Researcher: The target is an Lcl C-terminal domain-containing protein from an unclassified Lysobacter: MNTSSTQIVTTVTPSTSLEWAVDTLCDGEAVSYATALTACAELGSGWRLPTIEEKLTQVRYDRIGPAIDTALFPDTALGAYWTSTVHAFSDTDVWVVDLFSGATGNYRKEGNFAYVRAVRTVEPSEGEEA

The starting minibinder is: QKELEEYINLLINIIEYLKKRKKKKFSKRKVTSIIESLLEEFKDHPEAQKALKKEYGKKDWDDVTKEELIDFLEYFLDYLKKQ

Modelled complex:
Amino acid sequence: MNTSSTQIVTTVTPSTSLEWAVDTLCDGEAVSYATALTACAELGSGWRLPTIEEKLTQVRYDRIGPAIDTALFPDTALGAYWTSTVHAFSDTDVWVVDLFSGATGNYRKEGNFAYVRAVRTVEPSEGEEA
Amino acid sequence: QKELEEYINLLINIIEYLKKRKKKKFSKRKVTSIIESLLEEFKDHPEAQKALKKEYGKKDWDDVTKEELIDFLEYFLDYLKKQ
């Protein structure tokens, strides 16, 4: 009757496949939040701004200028990218990720400009074992 | 305290990345963002930080070419290598 092992509390989250646009939208220019939303919507097909958590999956903190895999994303601006995640205490603000260093920040949606990379969720392939 | 060589390597990396970019023109907003990021990285070397801010302030950055930005960064890189 020995149960001396310690069990920590764990959680499992389902993984989702993300598909990223390779290029920075809007011809690589920083744009308003409203323009960022419109640019993603005009792509159709489920393209959207990432959440902060999704955006952070692209960041590589072992490098800087930019803090991203540039072989996968050679068109990355050295500045802040919009996310869709609203600040917990201020619904006028959203999180941004600065791809120079991977630092996070909060921008008011009005009066600020940031870059856009679209993302969408795709279903895993059933034939992946091939 | 960071060694001066680390700042030199950072500049070399940024210059090499900018040379690979397709975009040929940089708005003042893009240039300002890059320079402010560099100033933050240089916070532990105040003489280099002050020199960068001084040289950046000497030029009008509206609608510069990629080559003009690279030329500025290469000029500053040469300054650092001589310290």

Modeller: Every structure and outcome here is a prediction, with no measured affinity behind it.

Researcher: How would the binder substitutions p.Ser27Arg and p.Ser37Met change the interaction?

Modeller: They are predicted to weaken it greatly. Loop residue Ser27 grazes the target's Glu29, and Ser37 in helix 2 rests against its Phe100. The variant has no reliable placement, so neither larger side chain can be singled out.

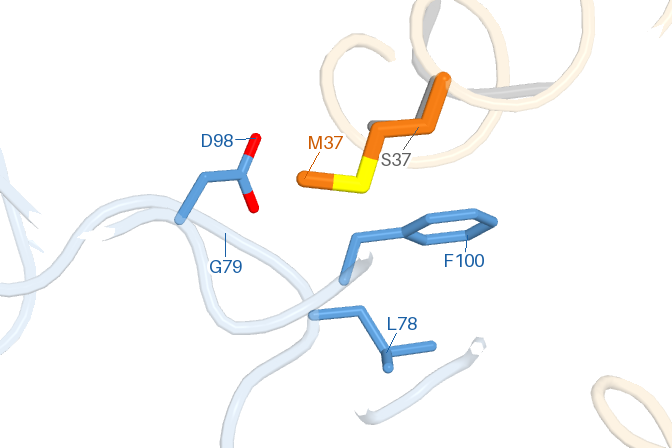
p.Ser37Met on the parent's pose, with the old side chain gray, the new one orange and target Leu78, Gly79, Asp98 and Phe100 blue. Each close-up shows one of several predicted models, with close polar atoms joined by dashes; some don't hold up in repeat predictions, and the text doesn't count them.

Researcher: Is p.Arg29Ser a downgrade from the parent, our best design so far?

Modeller: Yes, a predicted downgrade. Arg29 in helix 2 lies against the target's Phe113, whereas serine makes no lasting contact, probably for lack of reach.

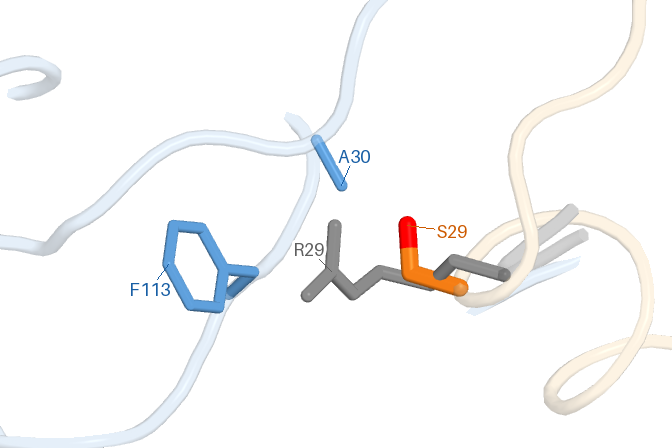
p.Arg29Ser near target Ala30 and Phe113.

Researcher: Does p.Arg21Met with p.Leu38Arg strengthen binding?

Modeller: No, predicted binding is far weaker, with no trustworthy pose. Loop residue Arg21 had a salt bridge to the target's Asp75 and a hydrogen bond to its Thr76 backbone. Leu38 in helix 2 touched target Phe100, a hydrophobic spot where charge may be unwelcome.

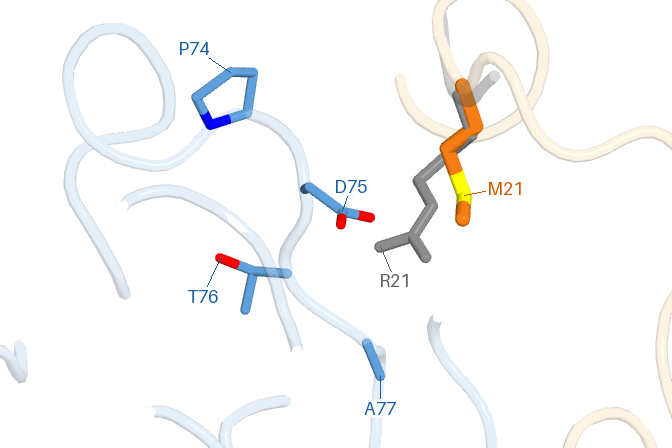
p.Arg21Met on the parent's pose, near target Pro74, Asp75 and Thr76.

Researcher: What would p.Tyr17Arg do to the interaction?

Modeller: It is expected to weaken it sharply. Tyr17 in helix 1 nestles against the target's Pro66, Thr70 and Leu78, hydrogen bonding to the Pro74 and Thr76 backbones. Arginine loses Thr70 and Thr76, the binder shifts, and its Asn13 and Arg21 lose polar contacts. A ring may fit this site better than a flexible chain.

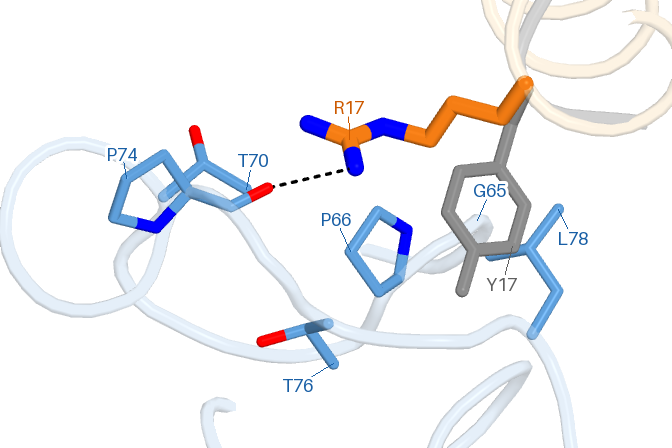
p.Tyr17Arg with the parent laid onto the new pose, near target Pro66, Thr70, Pro74, Thr76 and Leu78.

Researcher: Should p.Asn13Ser with p.Ser37Arg count as a downgrade?

Modeller: Yes, a large predicted one, leaving the pose uncertain. Asn13 in helix 1 hydrogen bonds to the target's Ile64 and Gly65 backbones, which serine may not reach, though the arginine beside target Phe100 could also contribute.

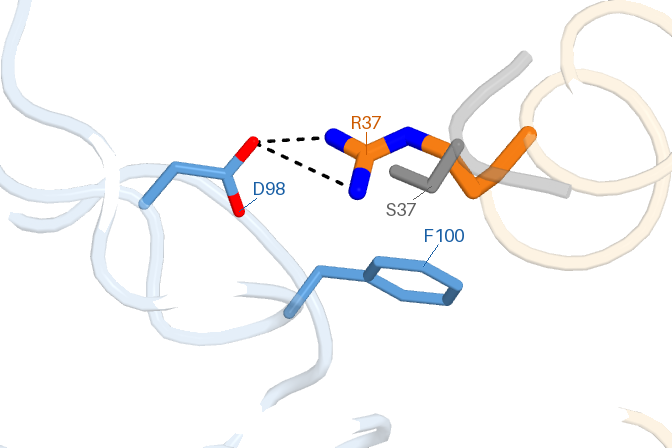
p.Ser37Arg near target Asp98 and Phe100.

Researcher: Do p.Lys23Ala and p.Glu41Asp tighten binding?

Modeller: No, modelled binding gets weaker. Alanine drops loop residue Lys23's salt bridge to the target's Glu29 and hydrogen bond to its Asp27 backbone. In helix 2, Glu41 leaned on target Ile64 and Phe100, while aspartate bonds to target Arg63 and Thr70 in a different pose.

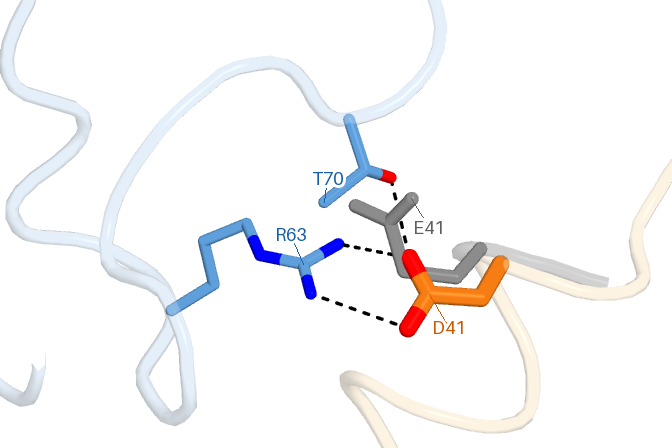
p.Glu41Asp with the parent laid onto the new pose, near target Arg63 and Thr70.

Researcher: How would p.Leu38Thr affect the interaction?

Modeller: It would weaken it considerably, by prediction. The shorter, more polar threonine only skims the target's Phe100, suggesting that leucine's hydrophobic reach matters.

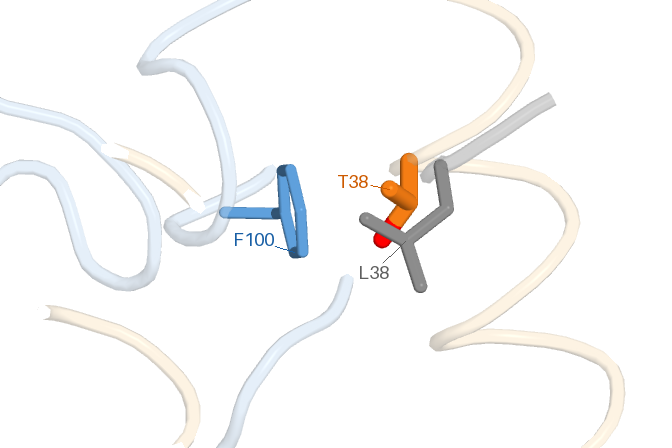
p.Leu38Thr near target Phe100.

Researcher: Is p.Tyr17Ser with p.Arg21Pro a step down?

Modeller: Yes, a steep predicted drop, with no dependable pose. Serine removes the ring beside the target's Pro66 and Leu78, while proline cannot bridge to its Asp75 and may constrain the binder's loop.

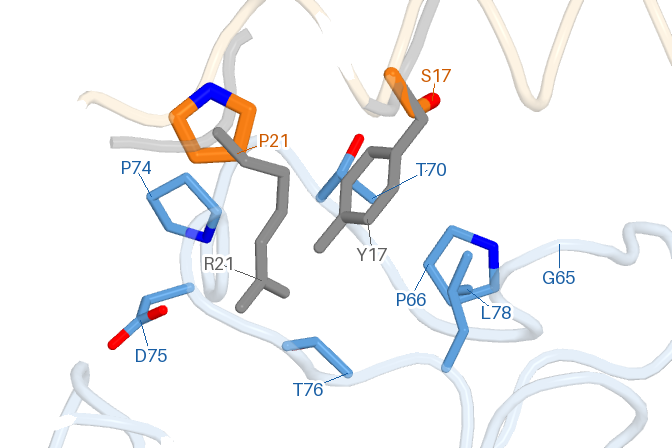
p.Tyr17Ser and p.Arg21Pro on the parent's pose, near target Pro66, Asp75, Thr76 and Leu78.

Researcher: Does p.Tyr17His with p.Glu41Tyr strengthen binding?

Modeller: No, computed binding weakens. His17 fills much the same site as tyrosine, keeping the hydrogen bond to the target's Thr76 backbone but not to Pro74. Tyr41 touches target Ile64 but loses Phe100, and the binder's Arg21 loses its hydrogen bond. Either substitution could be responsible.

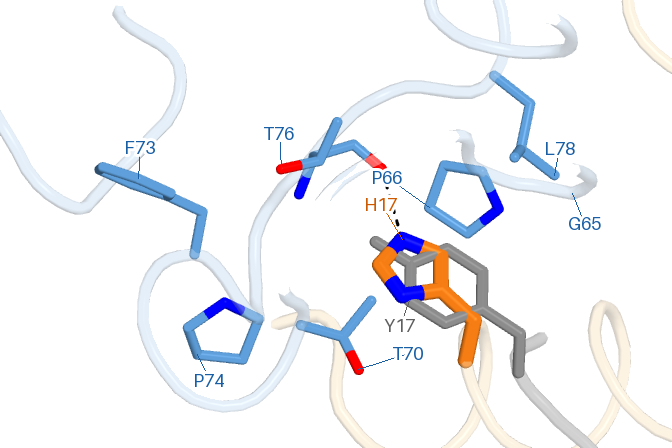
p.Tyr17His near target Pro66, Thr70, Pro74, Thr76 and Leu78.

Researcher: How would p.Tyr17Val with p.Glu41Tyr change things?

Modeller: Predicted binding falls much further, and no clear pose emerges. Only position 17 differs from the previous variant, so valine seems a poor replacement for a flat ring that can hydrogen bond.

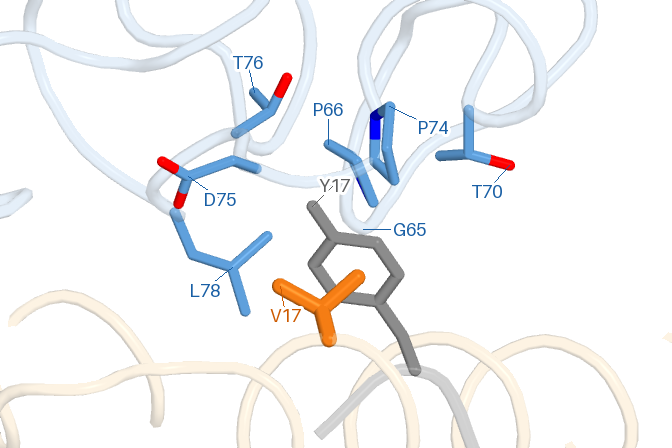
p.Tyr17Val near target Pro66, Thr70, Pro74, Thr76 and Leu78.

Researcher: Is p.Ile14Val with p.Arg21Ile a downgrade?

Modeller: No, a predicted upgrade, and it becomes the parent. Val14 in helix 1 keeps isoleucine's contact with the target's Phe100, and the binder's Leu18 gains target Leu78. Ile21 merely brushes target Pro74 and Asp75, losing the salt bridge, and the binder's Lys30 loses its bridge to target Glu29. Those bridges look dispensable, but the contacts don't clearly explain the gain.

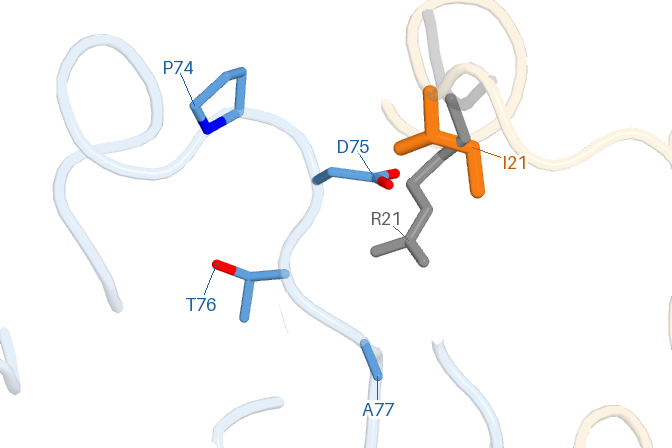
p.Arg21Ile near target Pro74, Asp75 and Thr76.

Researcher: Do p.Leu10Phe and p.Leu18Phe strengthen binding?

Modeller: No, expected binding is far weaker, with no reliable placement. In helix 1, Leu10 meets the target's Ile64 and Phe100, and Leu18 its Leu78. Rigid, larger rings may crowd either spot.

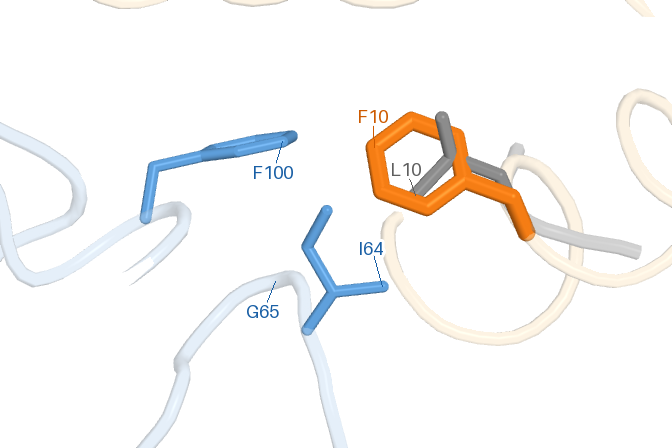
p.Leu10Phe on the parent's pose, near target Ile64, Gly65 and Phe100.

Researcher: What would p.Lys30Leu with p.Leu38Asn do?

Modeller: They would greatly weaken the modelled interaction, leaving the pose unresolved. Leucine cannot make the hydrogen bond from Lys30, in helix 2, to the target's Gly28 backbone. Asparagine puts a polar group by target Phe100, where threonine already fared badly.

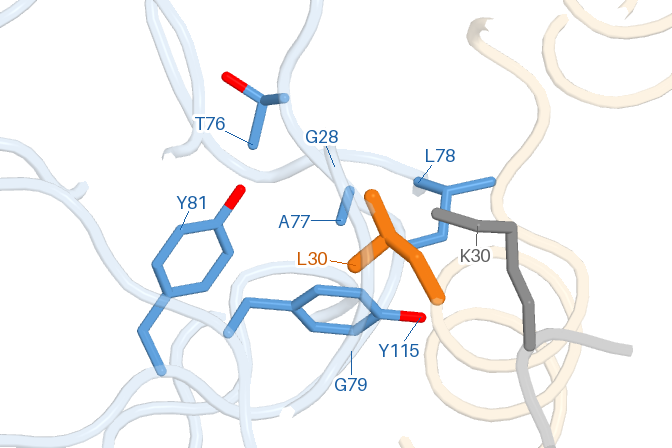
p.Lys30Leu on the parent's pose, near target Gly28, Ala77, Leu78 and Tyr115.

Researcher: Should p.Val14Ile with p.Ser33Arg be considered a downgrade?

Modeller: Yes, a large one in the predictions. The restored Ile14 still touches the target's Phe100. In helix 2, Arg33 trades serine's hydrogen bond to the target's Leu78 backbone for a salt bridge to its Asp98. The binder's Leu10 and Glu41 lose Phe100 and its Leu18 loses Leu78, so added bulk may loosen the fit.

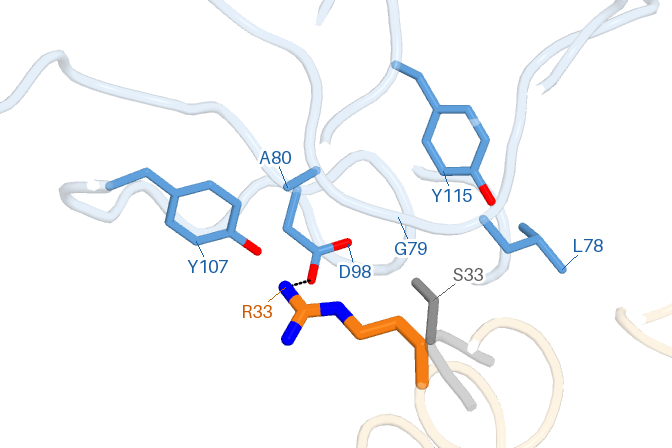
p.Ser33Arg near target Leu78, Gly79 and Asp98.

Researcher: Does p.Asn13Ala with p.Glu41Met improve binding?

Modeller: No, predicted binding is much weaker. Met41 keeps glutamate's contacts with the target's Ile64 and Phe100, but Ala13 loses the backbone hydrogen bonds to its Ile64 and Gly65, and the binder's Leu10 leaves Phe100. The missing bonds are a plausible cause, though not an isolated one.

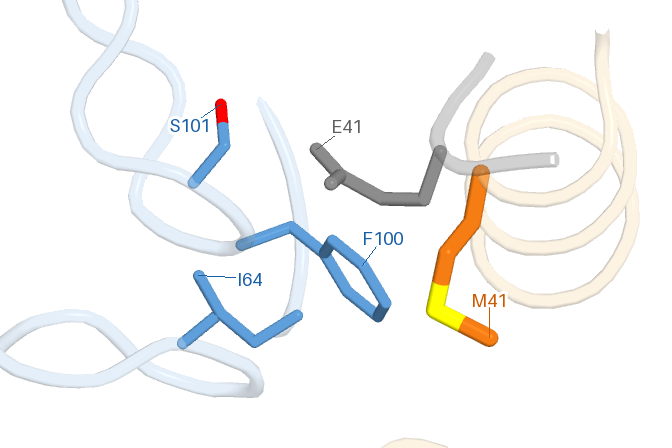
p.Glu41Met near target Ile64, Phe100 and Ser101.

Researcher: How would p.Ile34Leu with p.Ser37Lys alter the interaction?

Modeller: They are computed to weaken it greatly. Position 34, in helix 2, switches from the target's Leu78 to its Phe100, and Lys37 keeps Phe100 while adding a salt bridge to target Asp98. The binder's Leu18 and Ser33 lose Leu78, and its Leu10 loses Phe100, which the bridge apparently cannot offset.

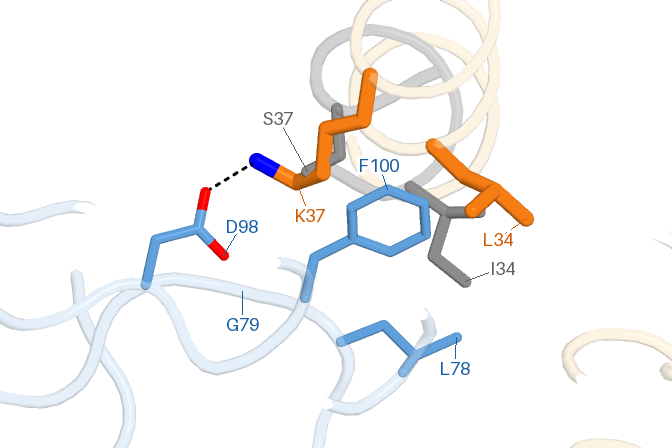
p.Ile34Leu and p.Ser37Lys near target Leu78, Asp98 and Phe100.

Researcher: Is p.Lys30His a downgrade?

Modeller: No, a predicted upgrade, and it is carried forward. Histidine gives up the bond to the target's Gly28, settles against its Ala77 and Tyr115, and hydrogen bonds to its Leu78 backbone. A compact polar ring seems to suit this spot, even though the binder's Lys23 and Glu41 lose some contact.

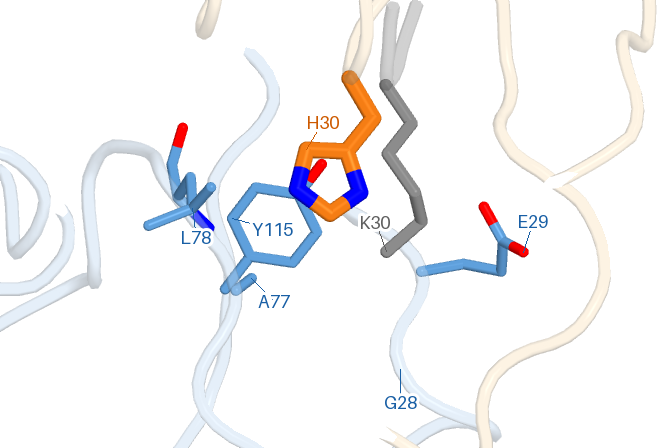
p.Lys30His near target Gly28, Ala77, Leu78 and Tyr115.

Researcher: Does p.Tyr17His with p.Ser37Arg strengthen binding?

Modeller: No, predicted binding stays about the same, so the parent stands. His17 occupies tyrosine's site, the binder's Lys20 gains target Thr70 and Pro74, and its Ile21 gains Thr76. Arg37 bridges to target Asp98, but the binder's His30 loses Ala77 and Leu78, and its Leu10 loses Phe100. Gains and losses may cancel.

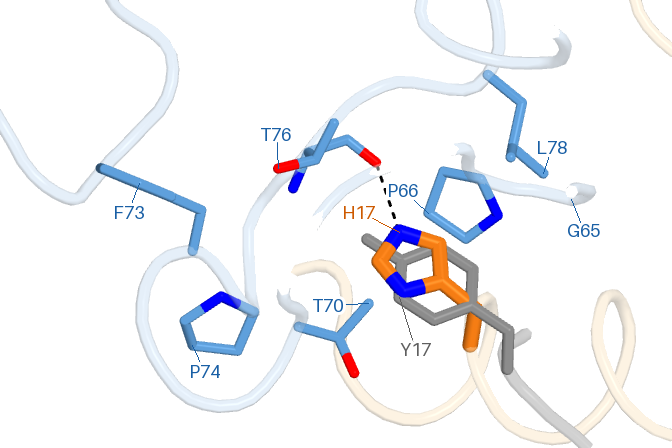
p.Tyr17His near target Pro66, Thr70, Pro74, Thr76 and Leu78.

Researcher: How would p.Tyr17His with p.Lys43Arg change the interaction?

Modeller: They are predicted to strengthen it, and both are kept. His17 again hydrogen bonds to the target's Thr76 backbone, and the same Lys20 and Ile21 contacts appear, now without losses at His30 or Leu10. The smaller ring may let these binder neighbours approach. Loop position 43 makes no lasting target contact with either side chain, though an indirect contribution remains possible.

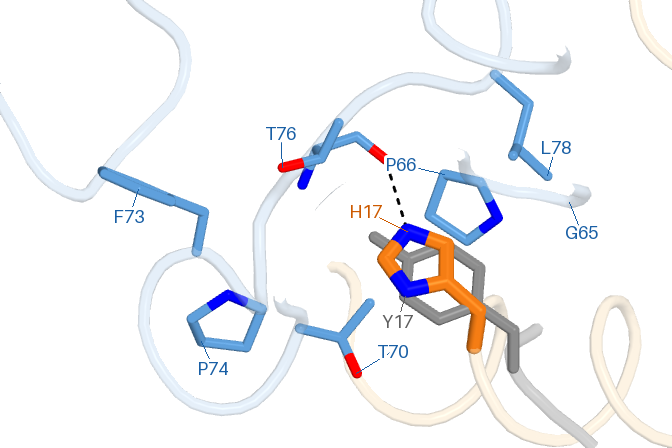
p.Tyr17His near target Pro66, Thr70, Pro74, Thr76 and Leu78.

Researcher: Which design is best overall?

Modeller: That variant, carrying p.Ile14Val, p.Tyr17His, p.Arg21Ile, p.Lys30His and p.Lys43Arg. It is predicted to bind far better than the start, with a confidently modelled interface: QKELEEYINLLINVIEHLKKIKKKKFSKRHVTSIIESLLEEFRDHPEAQKALKKEYGKKDWDDVTKEELIDFLEYFLDYLKKQ

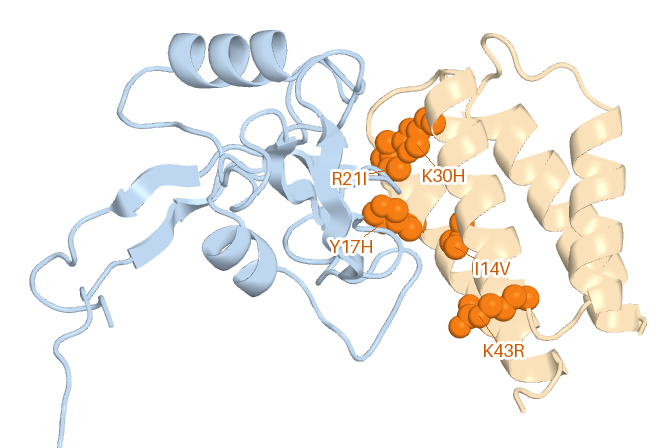
The final complex, with the target pale blue, the binder pale orange and the changed side chains as orange spheres.

Researcher: What does this target want from a binder?

Modeller: The predictions favor close aliphatic packing around the target's Phe100 and Leu78, supplied by the binder's Leu10, Val14, Leu18, Ile34 and Leu38, with a small Ser37 alongside. They favor rings that can hydrogen bond at binder positions 17 and 30, histidine in the best design, and Asn13 and Ser33 bonding to the target's backbone. A long Arg29 reaches target Phe113, and Lys23 pairs with target Glu29.

They disfavor non-aromatic residues at 17, polar ones at 38 and shortening at 29. On evidence from paired substitutions only, it also seems best to avoid extra bulk at 10, 18 and 33, and salt bridges to the target's Asp98 that cost hydrophobic packing.